# A nanobody against a helical face of Cas2

The surface covered by this nanobody was a helical stretch of the CRISPR-associated endoribonuclease Cas2 from Spirosomataceae bacterium TFI 002, where an exposed isoleucine lay among charged side chains.

Target sequence: MLYLISYDIENDRLRTKVAKTLEKAQLQRIQYSVFLGEVSEKNLKDISIRIEKIRSEASDFNVICIPLHQPVIDTIFEIGDQPIDWAYFKGEKDFLII

Starting nanobody: QVQLQESGGGLVQAGGSLRLSCAASGSIDNVYLMDWDRQAPGKQRELVATIYKSGSTGYADSVKGRFTISRDNAKNTVYLQMNSLKPEDTAVYYCNAGELDDDDNITDYWGQGTQVTVSS

Predicted starting complex, target first:
Amino acid sequence: MLYLISYDIENDRLRTKVAKTLEKAQLQRIQYSVFLGEVSEKNLKDISIRIEKIRSEASDFNVICIPLHQPVIDTIFEIGDQPIDWAYFKGEKDFLII
Amino acid sequence: QVQLQESGGGLVQAGGSLRLSCAASGSIDNVYLMDWDRQAPGKQRELVATIYKSGSTGYADSVKGRFTISRDNAKNTVYLQMNSLKPEDTAVYYCNAGELDDDDNITDYWGQGTQVTVSS
């Protein structure tokens, strides 16, 4: 399943740990605090366990995980000069030009 | 090691209620979430509800508004309150605990399961 994972984390060290967790799970950073990638049910659970440990008792620490089904992807509105390469993230090509 | 013991399953009429319990024992300090899953005959296991160590919860769409997951930290027990039960809720319900140890290893622990049967 394709997921968009976004976070808002005040503490710089904890924010870096979350970003590294998502990179090691092979998600691609598409904005400063936004990651996108294919995630299995098992891997999503493992990510949530790791993020829960990183958070511990910290405040100002929020993470959302949004499943992206095709109807949702078709309705996403984008503004800017860094468009998302949907062909790559949907598995229609095997390379990403960033 | 983590050991999980489910209880509270049984036979109930449609529209009725049951409360499942999952008692956790052993080395639980590194458990970061606990789940209730269910499996009906001939179907794949599905996630029903999750409670995180922080107290955050999540639910499958099919049970939202009817089921509530909660925890008693003094007893190391997670509950699933099941209200407005339907025949399609008939399944074996399993408790799961997700552990992340200091060596960065994730381990899933499963209970033996408890049967819930909802008659029409």
């Amino acid at each position: 399943m394709l997921y968009l994972i976004s976070y808002d984390i005040e503490n710089d060290r904890l924010r870096t740990k979350v970003a590294k967790t998502l990179e090691k799970a092979q998600l691609q950073r598409i904005q400063y605090s936004v990651f996108l990638g294919e995630v299995s049910e098992k891997n999503l659970k493992d990510i949530s366990i790791r993020i829960e440990k990183i958070r511990s008792e910290a405040s100002d620490f929020n993470v959302i995980c949004i499943p992206l089904h095709q109807p949702v992807i078709d309705t996403i509105f984008e503004i800017g000069d860094q468009p998302i390469d949907w062909a790559y993230f949907k598995g229609e090509k095997d390379f990403l030009i960033i | 090691q983590v050991q999980l013991q489910e209880s509270g399953g049984g036979l109930v009429q449609a529209g009725g209620s049951l409360r499942l319990s999952c008692a956790a024992s052993g080395s639980i300090d590194n458990v970061y979430l606990m789940d209730w899953d269910r499996q009906a005959p001939g179907k794949q296991r599905e996630l029903v509800a999750t409670i995180y160590k922080s107290g955050s919860t999540g639910y499958a769409d099919s049970v939202k508004g009817r089921f509530t997951i909660s925890r008693d930290n003094a007893k190391n027990t997670v509950y699933l309150q099941m209200n407005s039960l339907k025949p399609e809720d008939t399944a074996v319900y399993y408790c799961n605990a997700g552990e992340l140890d200091d060596d960065d290893n994730i381990t899933d622990y499963w209970g033996q399961g408890t049967q819930v049967t909802v008659s029409s």

All structures and binding effects here are model predictions, and experiments might show something different. Numbering is sequential along each chain and follows no antibody scheme.

At the start, the binder's Tyr32 and Leu33 in CDR1 and Leu100 and Ile106 in CDR3 surrounded target Ile49. CDR2 lay against target Glu52, while binder aspartates paired with target Lys42, Lys45, Arg50 and Lys53. Each trial made changes to the baseline, the best nanobody up to that point.

## The charged flanks of the helix

Trial 1 changed tyrosine 52 to leucine and aspartate 108 to glutamate, and the variant was predicted to bind more avidly than the starting design. Leu52 in CDR2 still leaned on target Glu52 but gave up Ser48. In CDR3, the longer Glu108 kept the salt bridges to target Lys42 and Lys45 and added packing against Lys45, despite nearing the like charge of Asp46. Either change could have been responsible, and both were carried forward.

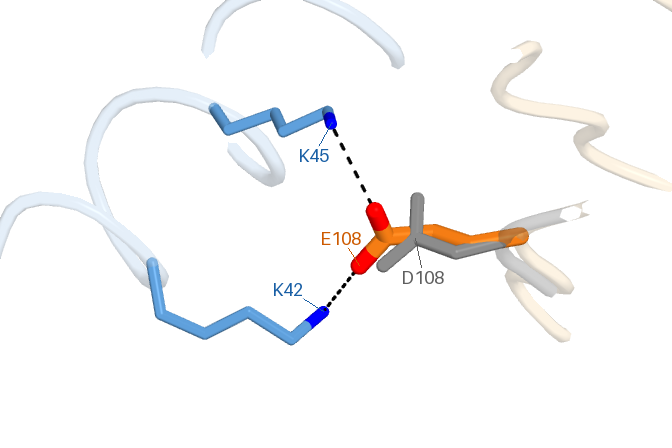
Aspartate 108 to glutamate, with the old side chain gray, the new one orange, and target Lys42 and Lys45 blue. In every panel, a dashed line is a polar contact in that particular model; only those that persist from model to model count as bonds in the text.

Trial 2 examined tyrosine 32 to arginine, leucine 33 to valine, aspartate 35 to glycine and serine 54 to arginine. Predicted binding was greatly diminished. Arg32 paired with target Glu52, and Arg54 reached target Ser56 and Glu57. However, binder positions 35, 102 and 104 lost their salt bridges to target Lys45, Lys53 and Arg50, respectively, which may have outweighed the gains.

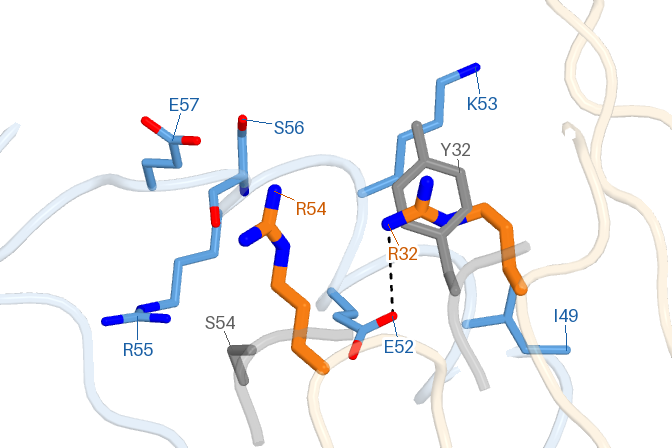
Serine 54 to arginine and tyrosine 32 to arginine, with target Ile49, Glu52, Lys53, Arg55, Ser56 and Glu57.

In trial 3, the computed outcome of tyrosine 32 to phenylalanine, leucine 52 to valine, aspartate 104 to alanine and glutamate 108 to methionine was a large loss of binding. The nanobody could not be placed reliably. Removing the acids that had paired with target Arg50, Lys42 and Lys45 was a plausible cause, though not an isolated one.

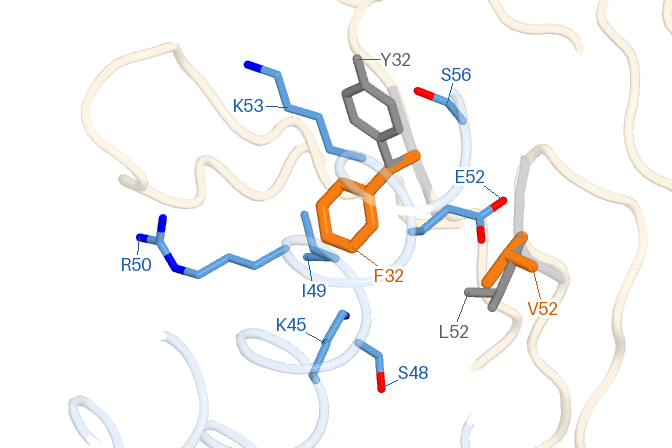
Tyrosine 32 to phenylalanine and leucine 52 to valine, laid onto the baseline pose near target Ile49, Glu52 and Lys53.

Trial 4 changed leucine 52 back to tyrosine and glycine 98 to alanine, giving a variant expected to bind less avidly than the baseline. Tyr52 hydrogen-bonded to target Ser48 while still touching Glu52, and Ala98 in CDR3 rested on target Ile49, which the glycine had only grazed. These added contacts did not explain the decline.

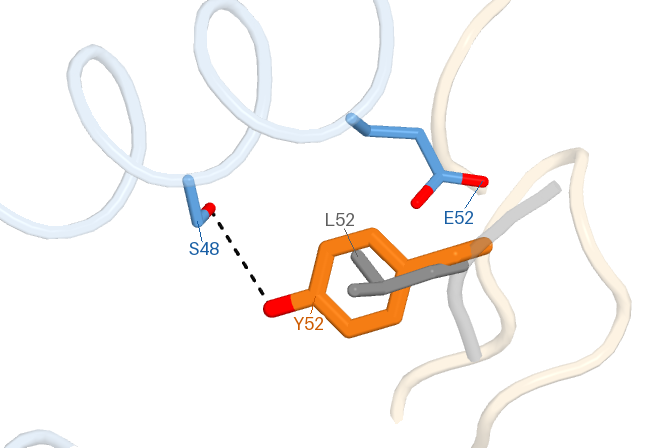
Leucine 52 to tyrosine, with target Ser48 and Glu52.

Trial 5 tested tyrosine 32 to phenylalanine, leucine 52 to valine, serine 54 to glutamate and glycine 98 to serine. Modelled binding was diminished. The nanobody took a different pose, with Phe32 against target Thr16, Lys17 and Lys20. Ser54 had hydrogen-bonded to target Glu52 and Arg55, whereas Glu54 found no lasting partner. An acid beside target Glu52 may have disfavored the original site.

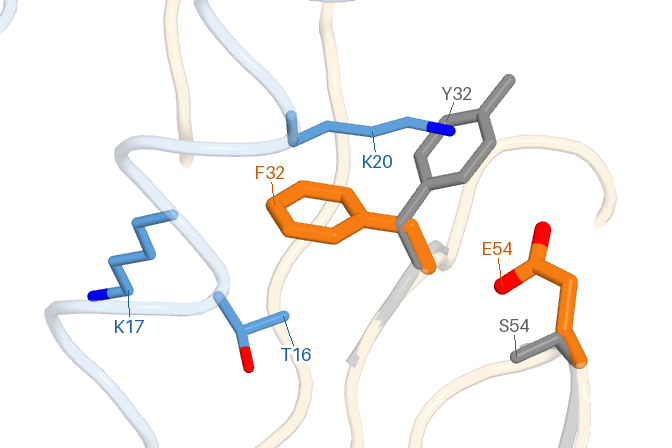
Tyrosine 32 to phenylalanine and serine 54 to glutamate, with the old binder laid onto the new pose by target Thr16, Lys17 and Lys20.

## The center, around target Ser48 and Ile49

In trial 6, the predicted outcome of leucine 33 to arginine was a gain in binding. Arg33 preserved the leucine's packing against target Lys45 and Ile49 and added a hydrogen bond to Ser48. Arginine probably suited this spot because its aliphatic stem could cover nonpolar surface while its tip reached a hydroxyl. This design became the baseline.

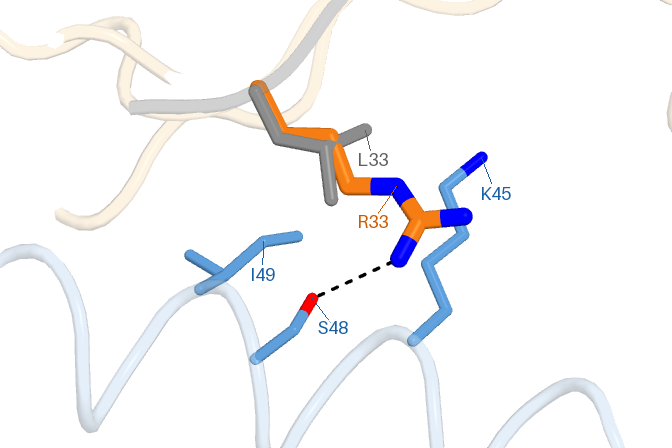
Leucine 33 to arginine, with target Lys45, Ser48 and Ile49.

Trial 7 changed arginine 33 to phenylalanine and isoleucine 106 to leucine, and the variant was predicted to bind far less avidly. Phe33 covered target Lys45 and Ile49 but lacked the bond to Ser48. Leu106 only brushed target Asp46, Ile49 and Arg50, where isoleucine had sat closely. Binder Asn96 and Asp102 also lost polar contacts, and Asp104 switched its salt bridge from target Arg50 to Lys53.

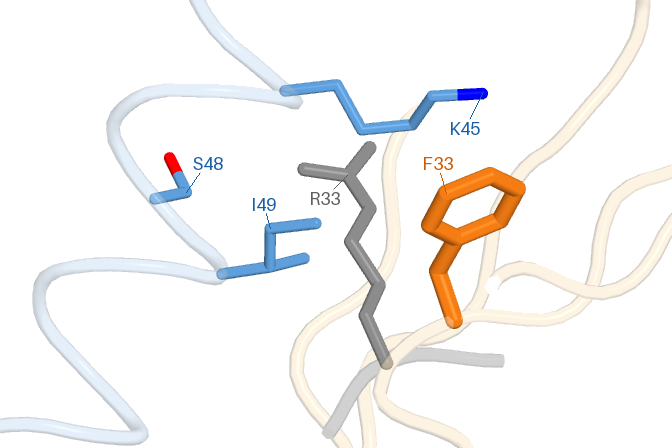
Arginine 33 to phenylalanine, with target Lys45, Ser48 and Ile49.

Trial 8 examined arginine 33 to tyrosine, lysine 53 to tyrosine, aspartate 104 to tryptophan and glutamate 108 to glutamine. Computed binding fell sharply, and no dependable arrangement of the complex emerged. The changes removed the charge partners of target Arg50 and Lys45 while adding bulky rings, and either could have hurt.

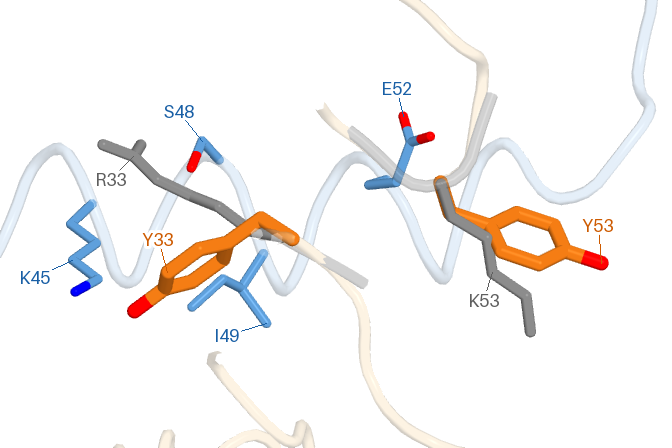
Arginine 33 to tyrosine and lysine 53 to tyrosine, laid onto the baseline pose by target Lys45, Ser48, Ile49 and Glu52.

In trial 9, the modelled result of arginine 33 to aspartate and aspartate 101 to glutamine was a large loss of binding, with the nanobody's position left uncertain. Asp101 had held target Lys53 through its backbone, which glutamine could in principle do too. Suspicion therefore fell more on Asp33, a short, charged substitute for the stem that had covered target Ile49.

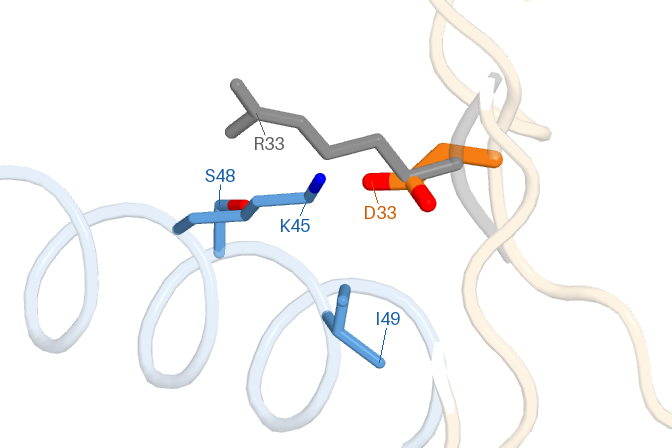
Arginine 33 to aspartate, laid onto the baseline pose by target Lys45, Ser48 and Ile49.

Trial 10 changed glycine 98 to tryptophan and isoleucine 106 to aspartate, and the variant was expected to bind much less avidly. It had no well-defined binding mode. Tryptophan may have overfilled the space beside target Ile49, while aspartate would have replaced hydrophobic packing with a like charge near target Asp46.

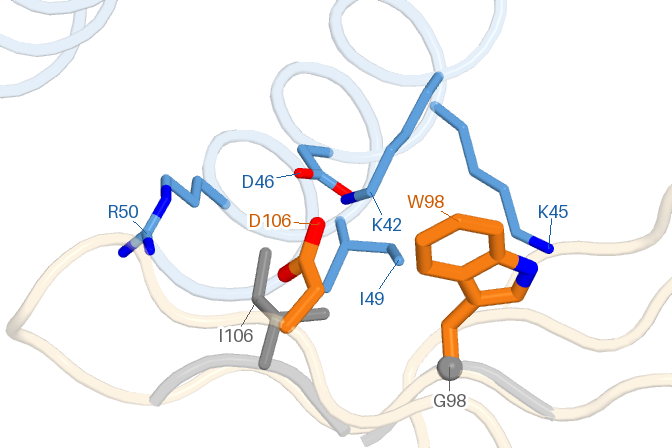
Isoleucine 106 to aspartate and glycine 98 to tryptophan, laid onto the baseline pose by target Lys42, Lys45, Asp46, Ile49 and Arg50.

## The loops around target Glu52

Trial 11 tested lysine 53 to arginine in CDR2. Predicted binding was essentially unaffected. Both residues lay against target Glu52 and hydrogen-bonded to it through the backbone, so the exchange apparently offered nothing new. The lysine stayed.

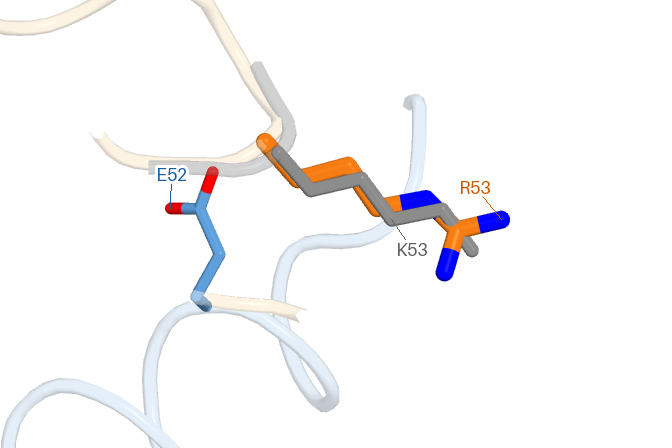
Binder lysine 53 to arginine, with target Glu52.

In trial 12, the computed outcome of tyrosine 32 to serine and leucine 52 to phenylalanine was a severe loss of binding. The new contacts were too uncertain to interpret. Serine was probably too small to replace the ring that had covered target Glu52 and Lys53, and phenylalanine may have fitted poorly against that same glutamate.

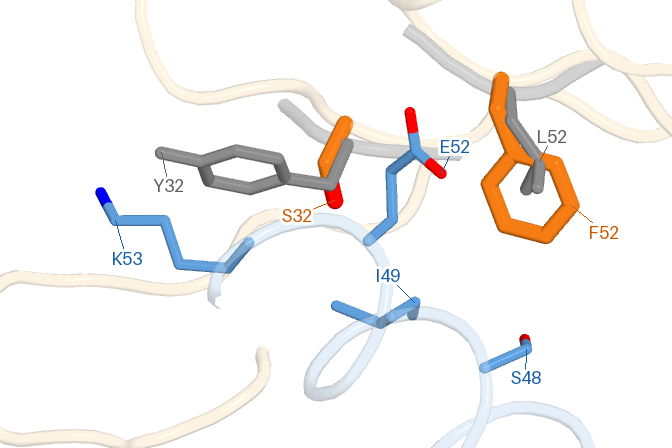
Tyrosine 32 to serine and leucine 52 to phenylalanine, with target Ser48, Ile49, Glu52 and Lys53.

Trial 13 changed tyrosine 32 to phenylalanine, arginine 33 to tryptophan, leucine 52 to phenylalanine and leucine 100 to methionine. The variant was predicted to bind far less avidly, and its placement was unresolved. All the replaced residues had packed along the target helix between Lys45 and Lys53, so no single change could be blamed.

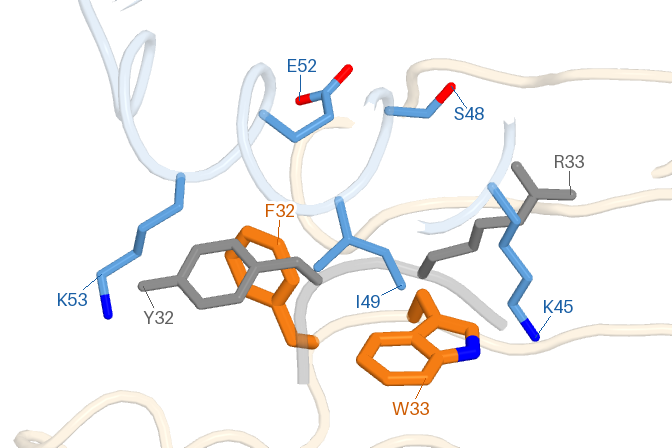
Tyrosine 32 to phenylalanine and arginine 33 to tryptophan, with target Lys45, Ser48, Ile49, Glu52 and Lys53.

Trial 14 examined tyrosine 32 to phenylalanine, arginine 33 to aspartate, aspartate 35 to glutamine and aspartate 101 to lysine. Modelled binding was greatly reduced, with no trustworthy structure for the complex. The binder gave up the side chains that had bonded to target Ser48 and paired with Lys45, and its new lysine may have repelled target Lys53.

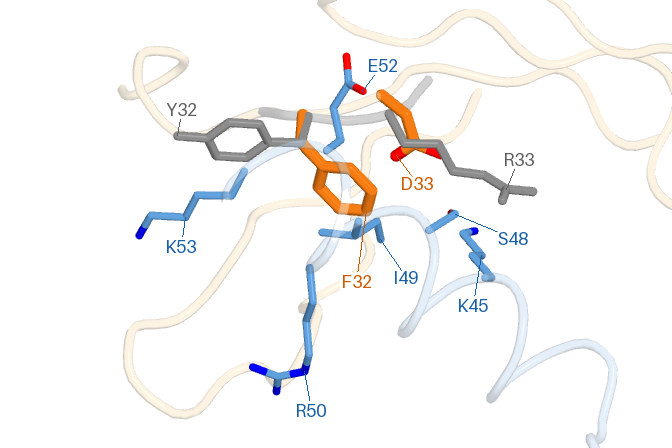
Arginine 33 to aspartate and tyrosine 32 to phenylalanine, laid onto the baseline pose near target Lys45, Ser48, Ile49, Glu52 and Lys53.

In trial 15, leucine 52 to arginine brought a large predicted loss of binding. Because the leucine had rested on target Glu52, a salt bridge might have seemed within reach, yet the variant found no convincing pose. Perhaps this position needed compact packing and could not accommodate a long, charged side chain.

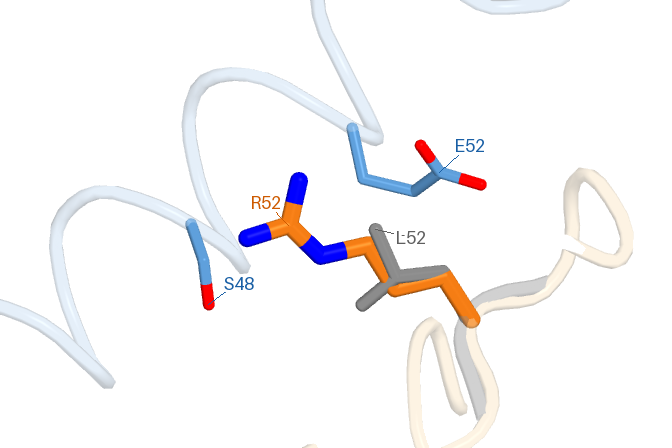
Leucine 52 to arginine, laid onto the baseline pose by target Ser48 and Glu52.

## The rim and the turn at target Arg55

Trial 16 changed aspartate 103 to glutamate, and the variant was expected to bind about as well as the baseline. Neither acid made a persistent target contact from this part of CDR3, which fitted the result. The aspartate was kept.

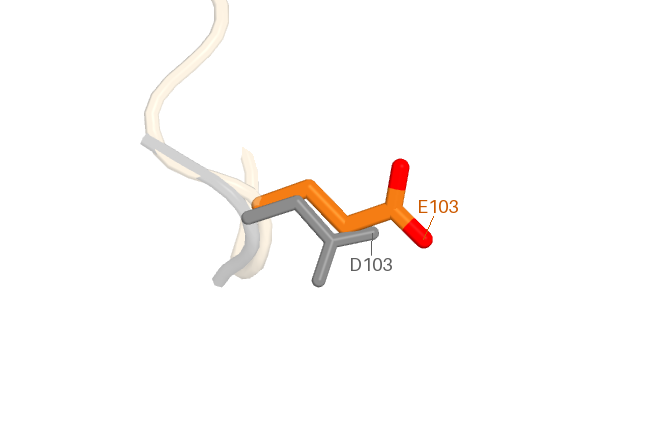
Aspartate 103 to glutamate, with no target residue close enough to be drawn.

Trial 17 tested methionine 34 to threonine, serine 54 to leucine, glycine 58 to asparagine and leucine 100 to isoleucine. Predicted binding was enhanced. Leu54 kept the backbone hydrogen bond to target Glu52 and traded the serine's side-chain bond for packing against target Glu52, Arg55 and Ser56. Ile100 covered target Ile49, Arg50 and Lys53 as leucine had, and binder positions 34 and 58 still had no steady partners.

Elsewhere, binder Ser56 gained a hydrogen bond to target Arg55, and binder Asp104 gave up its salt bridge with target Arg50 to replace binder Asp102 at target Lys53. Binder Glu108 lost its packing on target Lys45, and framework Asp37 neared the like charge of target Glu41. The broader CDR2 contact may have helped, but no change was isolated, and all four entered the baseline.

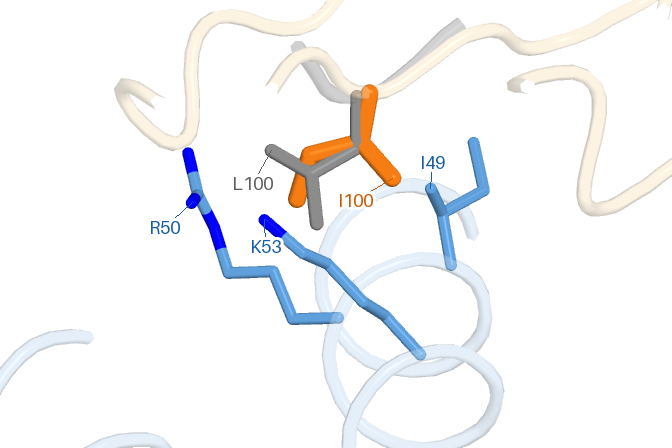
Leucine 100 to isoleucine, with target Ile49, Arg50 and Lys53.

In trial 18, the computed outcome of serine 56 to phenylalanine in CDR2 was a steep loss of binding. The nanobody could no longer be positioned with confidence. The change removed the hydroxyl that had bonded to target Arg55, and the ring may also have crowded that edge.

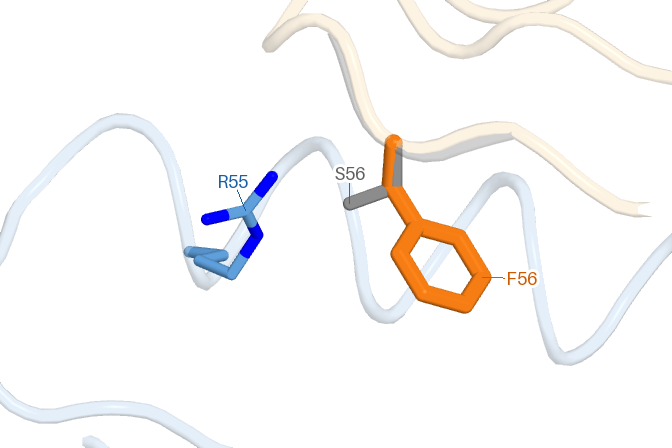
Binder serine 56 to phenylalanine, laid onto the baseline pose by target Arg55.

Trial 19 changed lysine 53 to proline and leucine 54 to phenylalanine, and the variant was predicted to bind far less avidly, with no clear orientation on the target. Binder Lys53 had by then only skimmed target Glu52, but proline could have distorted the neighboring backbone that bonded to it. Phenylalanine may also have been too large for the leucine's place against target Arg55 and Ser56.

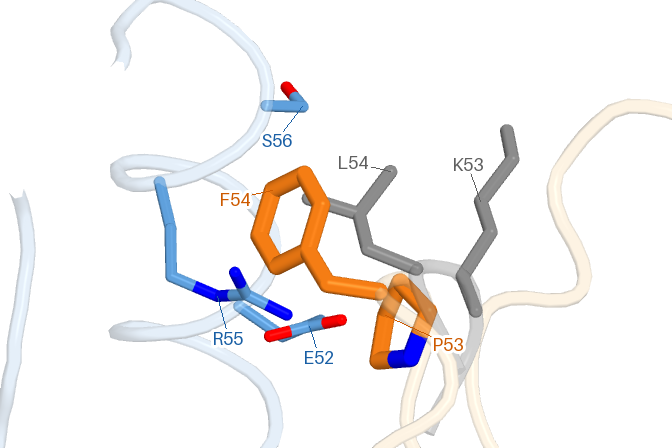
Leucine 54 to phenylalanine and lysine 53 to proline, laid onto the baseline pose by target Glu52, Arg55 and Ser56.

## The whole interface

The best design came from trial 17 and was predicted to bind far better than the start, with a confidently modelled interface. It carried Leu52 and Glu108 from trial 1, Arg33 from trial 6, and Thr34, Leu54, Asn58 and Ile100 from trial 17.

Final nanobody: QVQLQESGGGLVQAGGSLRLSCAASGSIDNVYRTDWDRQAPGKQRELVATILKLGSTNYADSVKGRFTISRDNAKNTVYLQMNSLKPEDTAVYYCNAGEIDDDDNITEYWGQGTQVTVSS

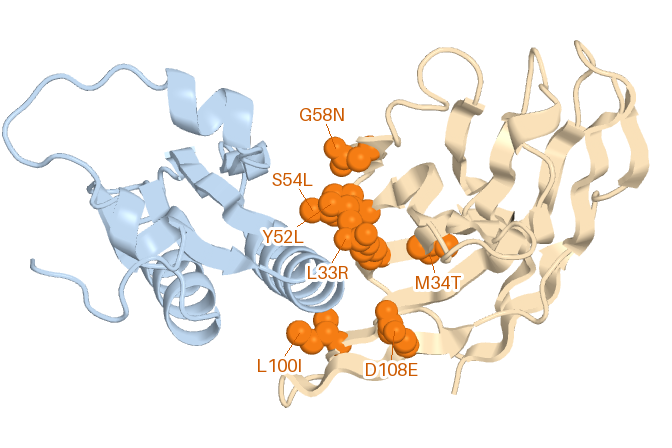
The final complex, with the target pale blue, the binder pale orange, and side chains that differ from the start as orange spheres.

The predictions favored a binder that covered target Ile49 with aliphatic side chains at positions 100 and 106 and with arginine at 33, whose tip reached target Ser48. Arg33 was the only gain traced to a single change. Around this center they favored acids at binder positions 35 and 108 for target Lys45, supported by binder Asn96, and an acid at 104 for target Arg50 or Lys53. Toward target Glu52 and Arg55, the preferred binder offered tyrosine at 32, leucines at 52 and 54, a backbone hydrogen bond from CDR2 and a small polar residue at 56.

The clearest things to avoid in the binder were arginine at 52 and phenylalanine at 56, each of which sharply lowered predicted binding alone. Combined changes argued, less directly, against removing the interface acids, adding bulky rings or placing an aspartate against target Ile49.